# Side-chain swaps in a minibinder against a Snodgrassella transcriptional regulator

The target is a transcriptional regulator from Snodgrassella, possibly just one domain of it: MNIYIQKAIKKVGSQAKLARKLKISKGAVSSWLRGINNVPPKKALEIEKLTNISAISIVFPDRENKNDNPSKPDFE

The starting design is an 88-residue minibinder: SEEEEEEEEEERAIERAFRGVERLLRALMKMEGRIEEEERRGGSEEVRRLRRRLQRLYDRAERILAALLRMLKEHMRRREEEEEEEEQ

The binder lays two helices against the target. The site includes a nonpolar patch (target Pro41, Leu45, Ala55, Ile56, Val59 and Phe60) and polar neighbors such as Asn38, Lys42, Glu48, Lys49 and Arg63. All structures and binding effects here are computed, not measured.

Every swap is in the binder, and each variant is compared with the working design, the best so far.

## Glu62 to Asp and Lys73 to Tyr

Q: What comes of changing these two charged residues in the second helix?

A: The variant is predicted to bind far worse, with no reliable pose. Binder Glu62 and Lys73 normally form salt bridges with target Arg63 and Glu48. The shorter Asp may not reach its partner, and Tyr lacks the positive charge.

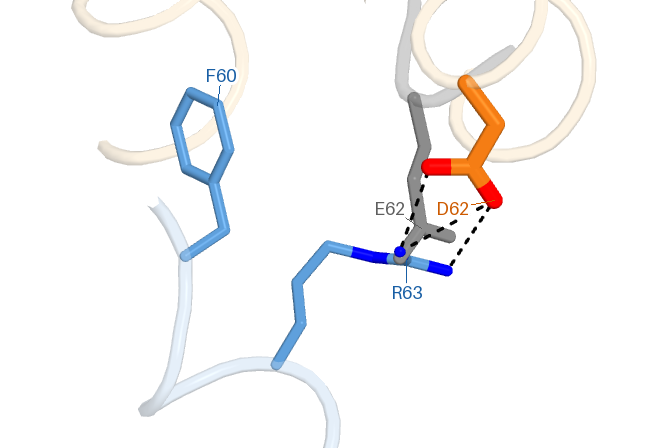
Glu62 to Asp near target Phe60 and Arg63, with the old side chain gray, the new one orange and target residues blue. Throughout, dashed lines are the polar contacts of just the one model drawn; the text follows the consensus of the predictions, so the two can differ.

## Glu32 to Lys and Leu69 to Phe

Q: How does a charge reversal at 32 fare alongside a ring at 69?

A: Predicted affinity falls. Phe69 keeps the leucine's nonpolar contacts and adds target Val59. However, Lys32 gives up a salt bridge to target Lys66 and only grazes Glu64, while binder Arg26 loses its hydrogen bond to target Asn38.

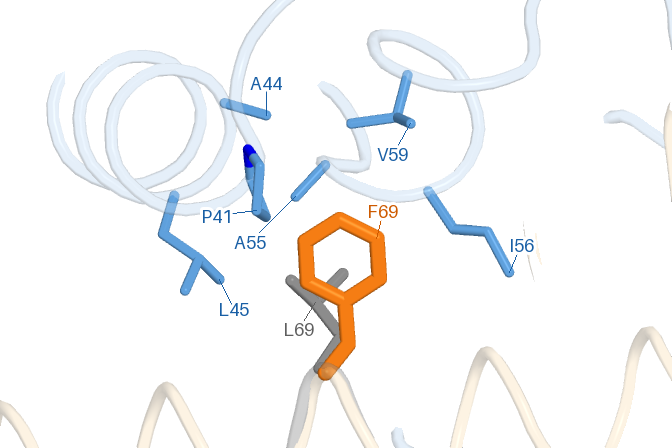
Leu69 to Phe amid target Pro41, Leu45, Ile56 and Val59, with the old binder overlaid on the new pose.

## Leu25 to Phe and Glu32 to Lys

Q: What if the same reversal comes with a ring at 25?

A: This variant is expected to be a much stronger binder. The pose shifts: Phe25 touches target Arg63 as well as Phe60, and Lys32 pairs with target Glu64. Binder Phe18 and Glu22 also reach target Phe60, while binder Met29 leaves it. Fuller burial of that ring may help, though neither swap is tested alone. Both enter the working design.

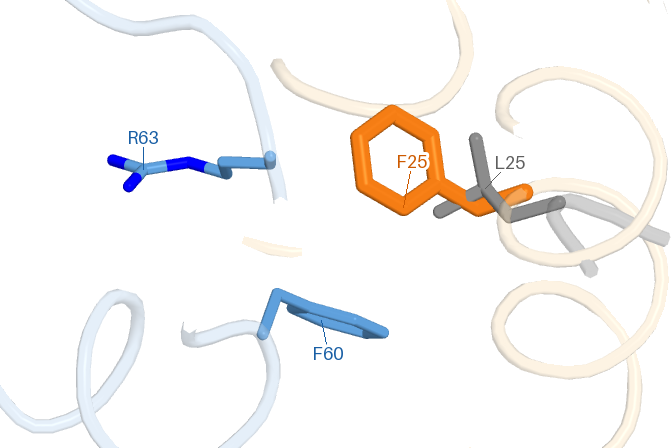
Leu25 to Phe beside target Phe60 and Arg63.

## Lys73 to Arg and His75 to Asn

Q: What do these two second-helix swaps do?

A: They are computed to be favorable. Like the lysine, Arg73 rests on target Leu45 and pairs with Glu48. Position 75 makes no lasting target contact either way, so the contacts do not explain the gain. Both swaps are carried forward.

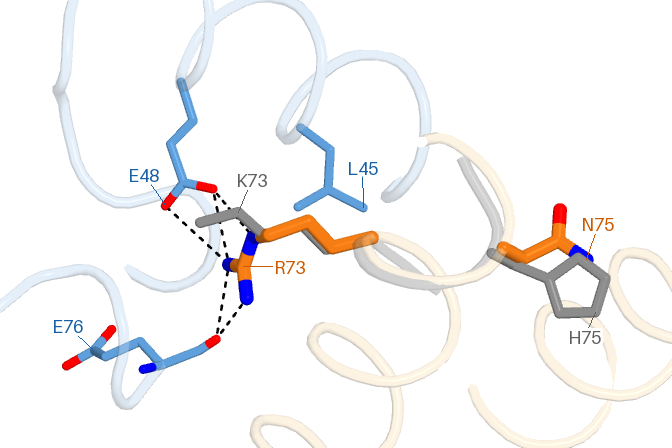
Lys73 to Arg and His75 to Asn, with target Leu45, Glu48 and Glu76.

## Phe18 to Val and Ala66 to Tyr

Q: What happens when 18 shrinks and 66 grows?

A: Predicted affinity falls steeply. Phe18 spans target Pro41, Val59 and Phe60, but Val reaches only Pro41. Tyr66 settles against target Ile56, yet binder Arg26 loses its hydrogen bond to the backbone of target Val59.

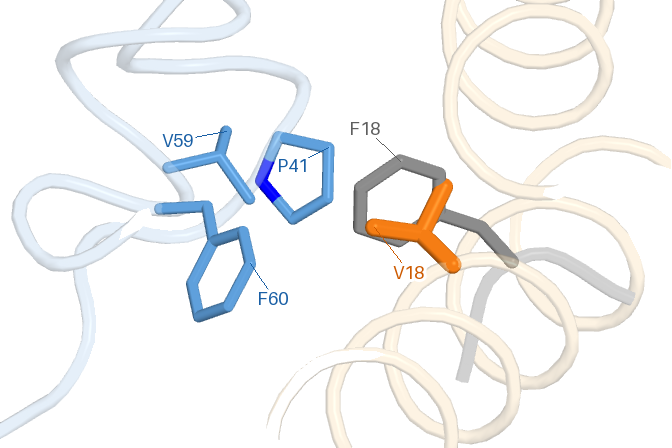
Phe18 to Val near target Pro41, Val59 and Phe60.

## Phe18 to Leu and Lys32 to Ile

Q: How do aliphatic side chains fare at these first-helix positions?

A: The pair is predicted to be very harmful. Leu18 also retains only target Pro41, suggesting that nonpolar character alone is not enough here. Uncharged Ile32 forfeits the salt bridge to target Glu64.

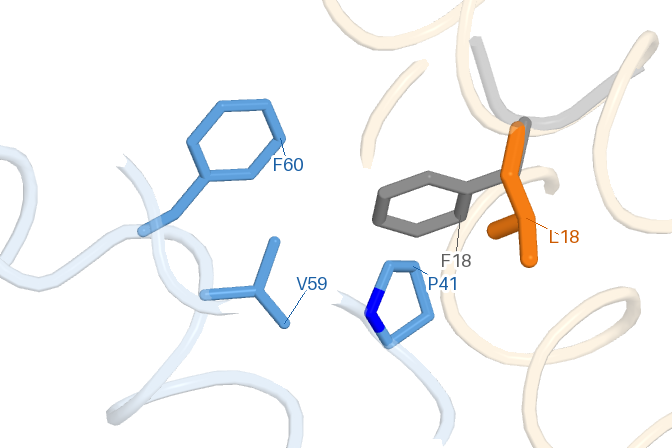
Phe18 to Leu near target Pro41, Val59 and Phe60.

## Phe25 to His and Ala66 to Pro

Q: What is the effect of histidine at 25 with proline at 66?

A: A much weaker binder is expected. The smaller, more polar His25 keeps target Phe60 but loses Arg63. Pro66 contacts target Ile56, but it lacks a backbone NH and may distort the second helix.

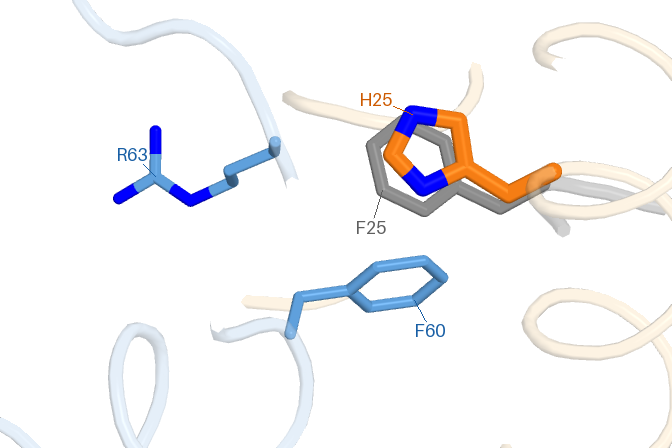
Phe25 to His beside target Phe60 and Arg63.

## Arg41 to Glu and Tyr58 to Asn

Q: How does the design respond to these swaps, one in each helix?

A: It is predicted to bind far worse. Tyr58 lies against target Glu64 and hydrogen-bonds to its backbone, and the shorter Asn does neither. Binder position 41 has no persistent target contact, making 58 the likelier cause.

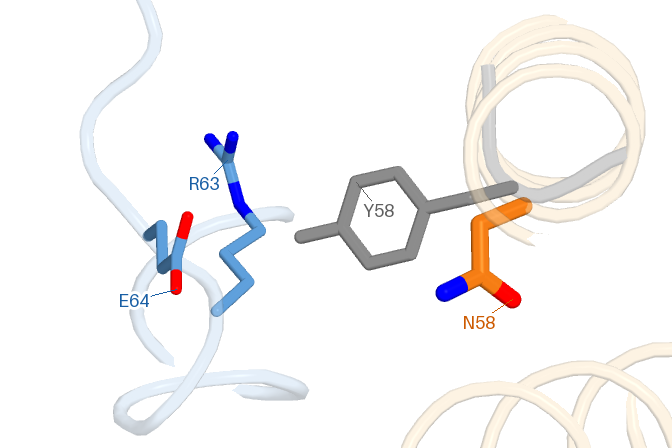
Tyr58 to Asn near target Arg63 and Glu64.

## Leu65 to Gly and Leu69 to Val

Q: What follows from trimming both leucines?

A: The change is computed to be highly unfavorable, and the pose moves. Gly65 scarcely meets target Phe60, which the leucine pressed against. Val69 keeps target Leu45 and Ile56 but loses Pro41 and Ala55. The nonpolar core is probably underfilled, and glycine may also loosen the helix.

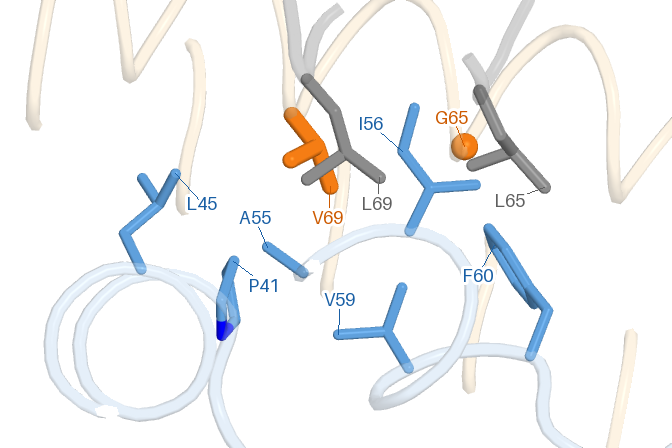
Leu69 to Val and Leu65 to Gly over target Pro41, Leu45, Ala55, Ile56, Val59 and Phe60.

## Arg26 to Tyr and Met76 to Asp

Q: What do a ring at 26 and an acid at 76 bring?

A: Predicted affinity falls sharply. Tyr26 still touches target Asn38, but loses Phe60 and the hydrogen bond to the Val59 backbone. Asp76 gains a salt bridge to target Lys42 at the cost of the methionine's packing against Lys42 and Leu45.

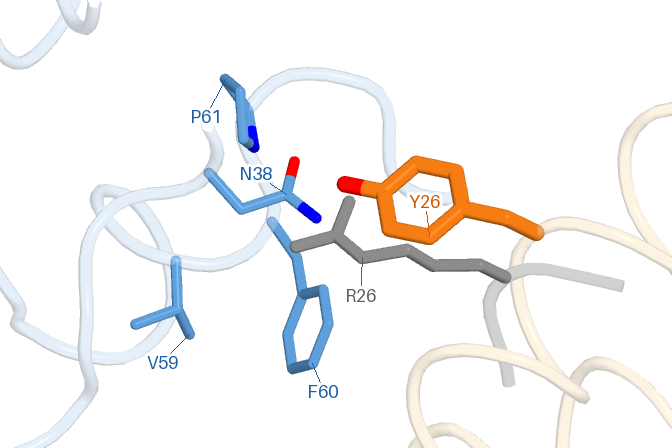
Arg26 to Tyr near target Asn38, Val59, Phe60 and Pro61.

## Phe25 to Tyr and Tyr58 to Trp

Q: What if both aromatic side chains grow?

A: The variant is expected to be a far weaker binder. Tyr25 holds target Phe60 but not Arg63, and Trp58 loses the hydrogen bond and packing at target Glu64. These positions seem to depend on a ring's exact shape and polarity.

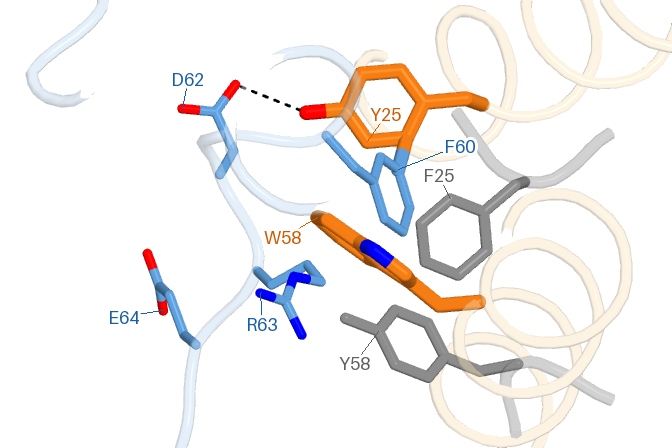
Phe25 to Tyr and Tyr58 to Trp near target Phe60, Asp62, Arg63 and Glu64.

## Leu65 to Ala and Leu69 to Phe

Q: What results when bulk moves from 65 to 69?

A: Much worse binding is predicted, although Ala65 touches target Ile56 and Phe60, and Phe69 adds Val59. The pose shifts, and binder Phe18 and Arg26 lose their hold on target Val59. Local gains may be disrupting the fit of the other helix.

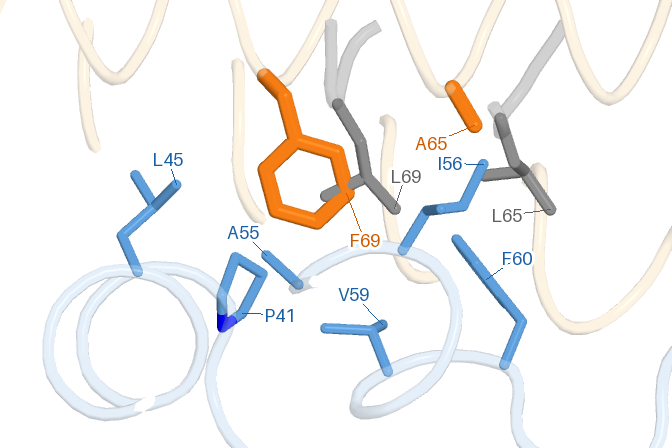
Leu69 to Phe and Leu65 to Ala over target Pro41, Leu45, Ala55, Ile56, Val59 and Phe60.

## Phe18 to Tyr and Leu72 to Phe

Q: How does a hydroxyl at 18 combine with a ring at 72?

A: The combination is computed to be strongly unfavorable. Tyr18 keeps only target Pro41, as Val and Leu did. Phe72 retains target Pro41, Lys42 and Leu45, but binder Leu69 loses target Ala55, possibly through crowding.

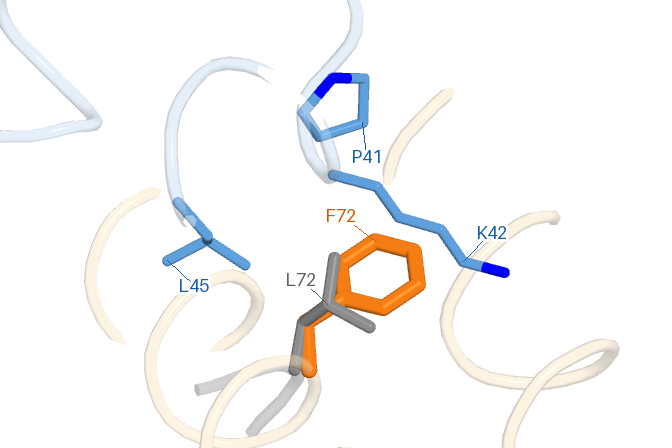
Leu72 to Phe against target Pro41, Lys42 and Leu45.

## Tyr58 to Asp and Glu80 to Asp

Q: How do aspartates fare at these two positions?

A: Predicted affinity falls a long way. Asp80 preserves the salt bridge to target Lys49, and Asp58 forms a new one with Arg63. That apparently cannot replace the tyrosine's grip on target Glu64, which Asn and Trp also lost.

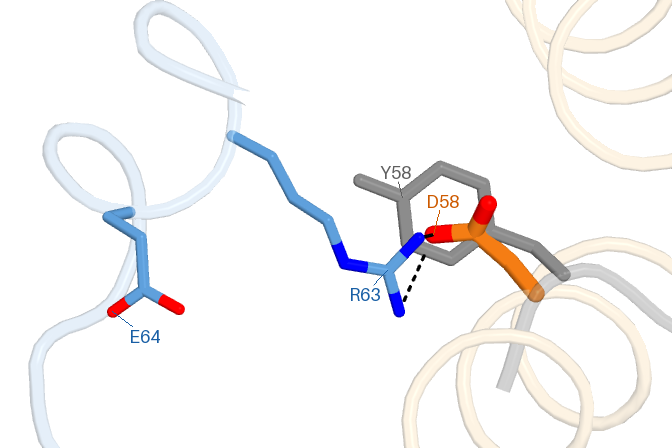
Tyr58 to Asp near target Arg63 and Glu64.

## Leu72 to Asn and Glu80 to Pro

Q: What do an amide at 72 and a proline at 80 do?

A: They are predicted to be very harmful, and no dependable pose emerges. Polar Asn replaces a leucine nestled against target Pro41, Lys42 and Leu45. Proline removes the charge that paired with target Lys49 and may break the helix.

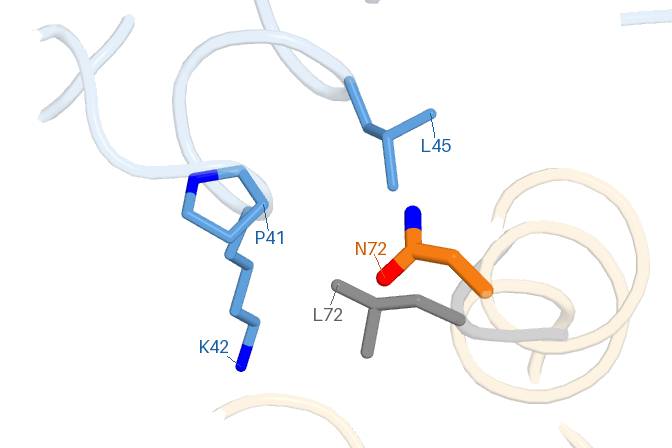
Leu72 to Asn near target Pro41, Lys42 and Leu45, with the variant overlaid on the earlier pose.

## Glu22 to Asp and Glu80 to Gln

Q: What happens when one glutamate is shortened and another neutralized?

A: The swaps are predicted to be harmless, with little change either way. Asp22 still touches target Phe60. Gln80 loses the salt bridge to target Lys49, suggesting that this link is dispensable. The working design stays as it is.

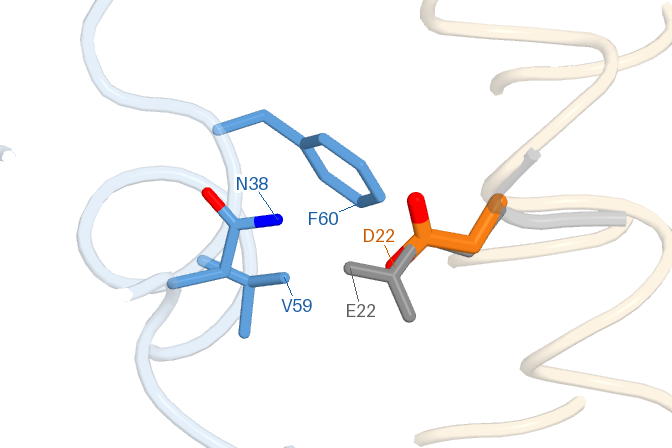
Glu22 to Asp near target Asn38, Val59 and Phe60.

## Glu11 to Lys and Glu15 to Phe

Q: What comes of replacing these two first-helix acids?

A: The variant is expected to be a much weaker binder, and its pose is uncertain. Glu11 forms a salt bridge with target Lys42, which Glu15 only brushes. Lys11 would put like charges together, a plausible cause, though Phe15 may contribute.

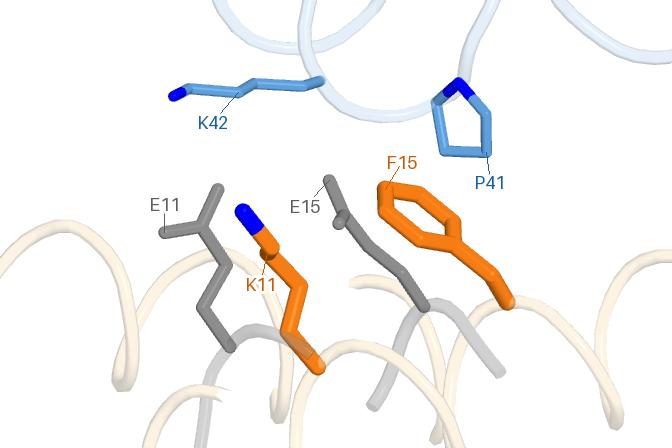
Glu15 to Phe and Glu11 to Lys near target Pro41 and Lys42.

## What this target wants

The best design carries Leu25 to Phe, Glu32 to Lys, Lys73 to Arg and His75 to Asn, and is predicted to bind far better than the start: SEEEEEEEEEERAIERAFRGVERLFRALMKMKGRIEEEERRGGSEEVRRLRRRLQRLYDRAERILAALLRMLRENMRRREEEEEEEEQ

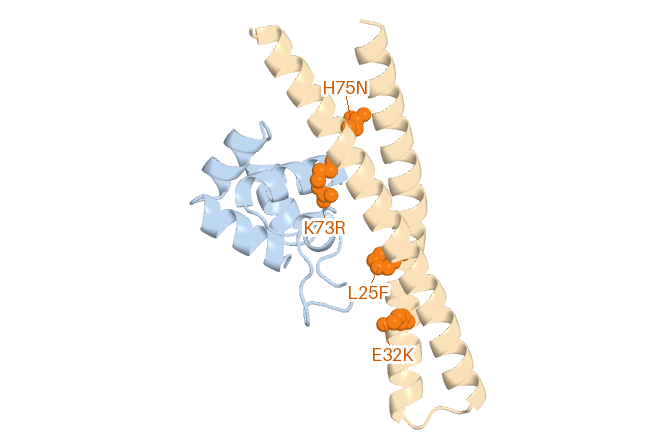
The final complex, with the target pale blue, the binder pale orange and the changed side chains as orange spheres.

Because the swaps come in pairs, each position's role is an inference. The predictions favor a closely fitted nonpolar core. Binder Phe18 covers target Pro41, Val59 and Phe60, and binder Phe25 lies against target Phe60 and Arg63. Binder Leu65, Leu69, Leu72 and Met76 extend the packing across target Phe60, Ile56, Leu45 and Lys42.

Around this core, they favor binder Arg26 and Tyr58, which hydrogen-bond to the target backbone at Val59 and Glu64. They also favor complementary charges: binder Glu11, Lys32, Glu62 and Arg73 facing target Lys42, Glu64, Arg63 and Glu48, respectively. Binder positions 22 and 80 appear to tolerate conservative swaps.

The predictions argue against shrinking or enlarging the core leucines, replacing the rings at 18, 25 and 58 even with other aromatics, putting proline in the helices, or trading packing for a new salt bridge.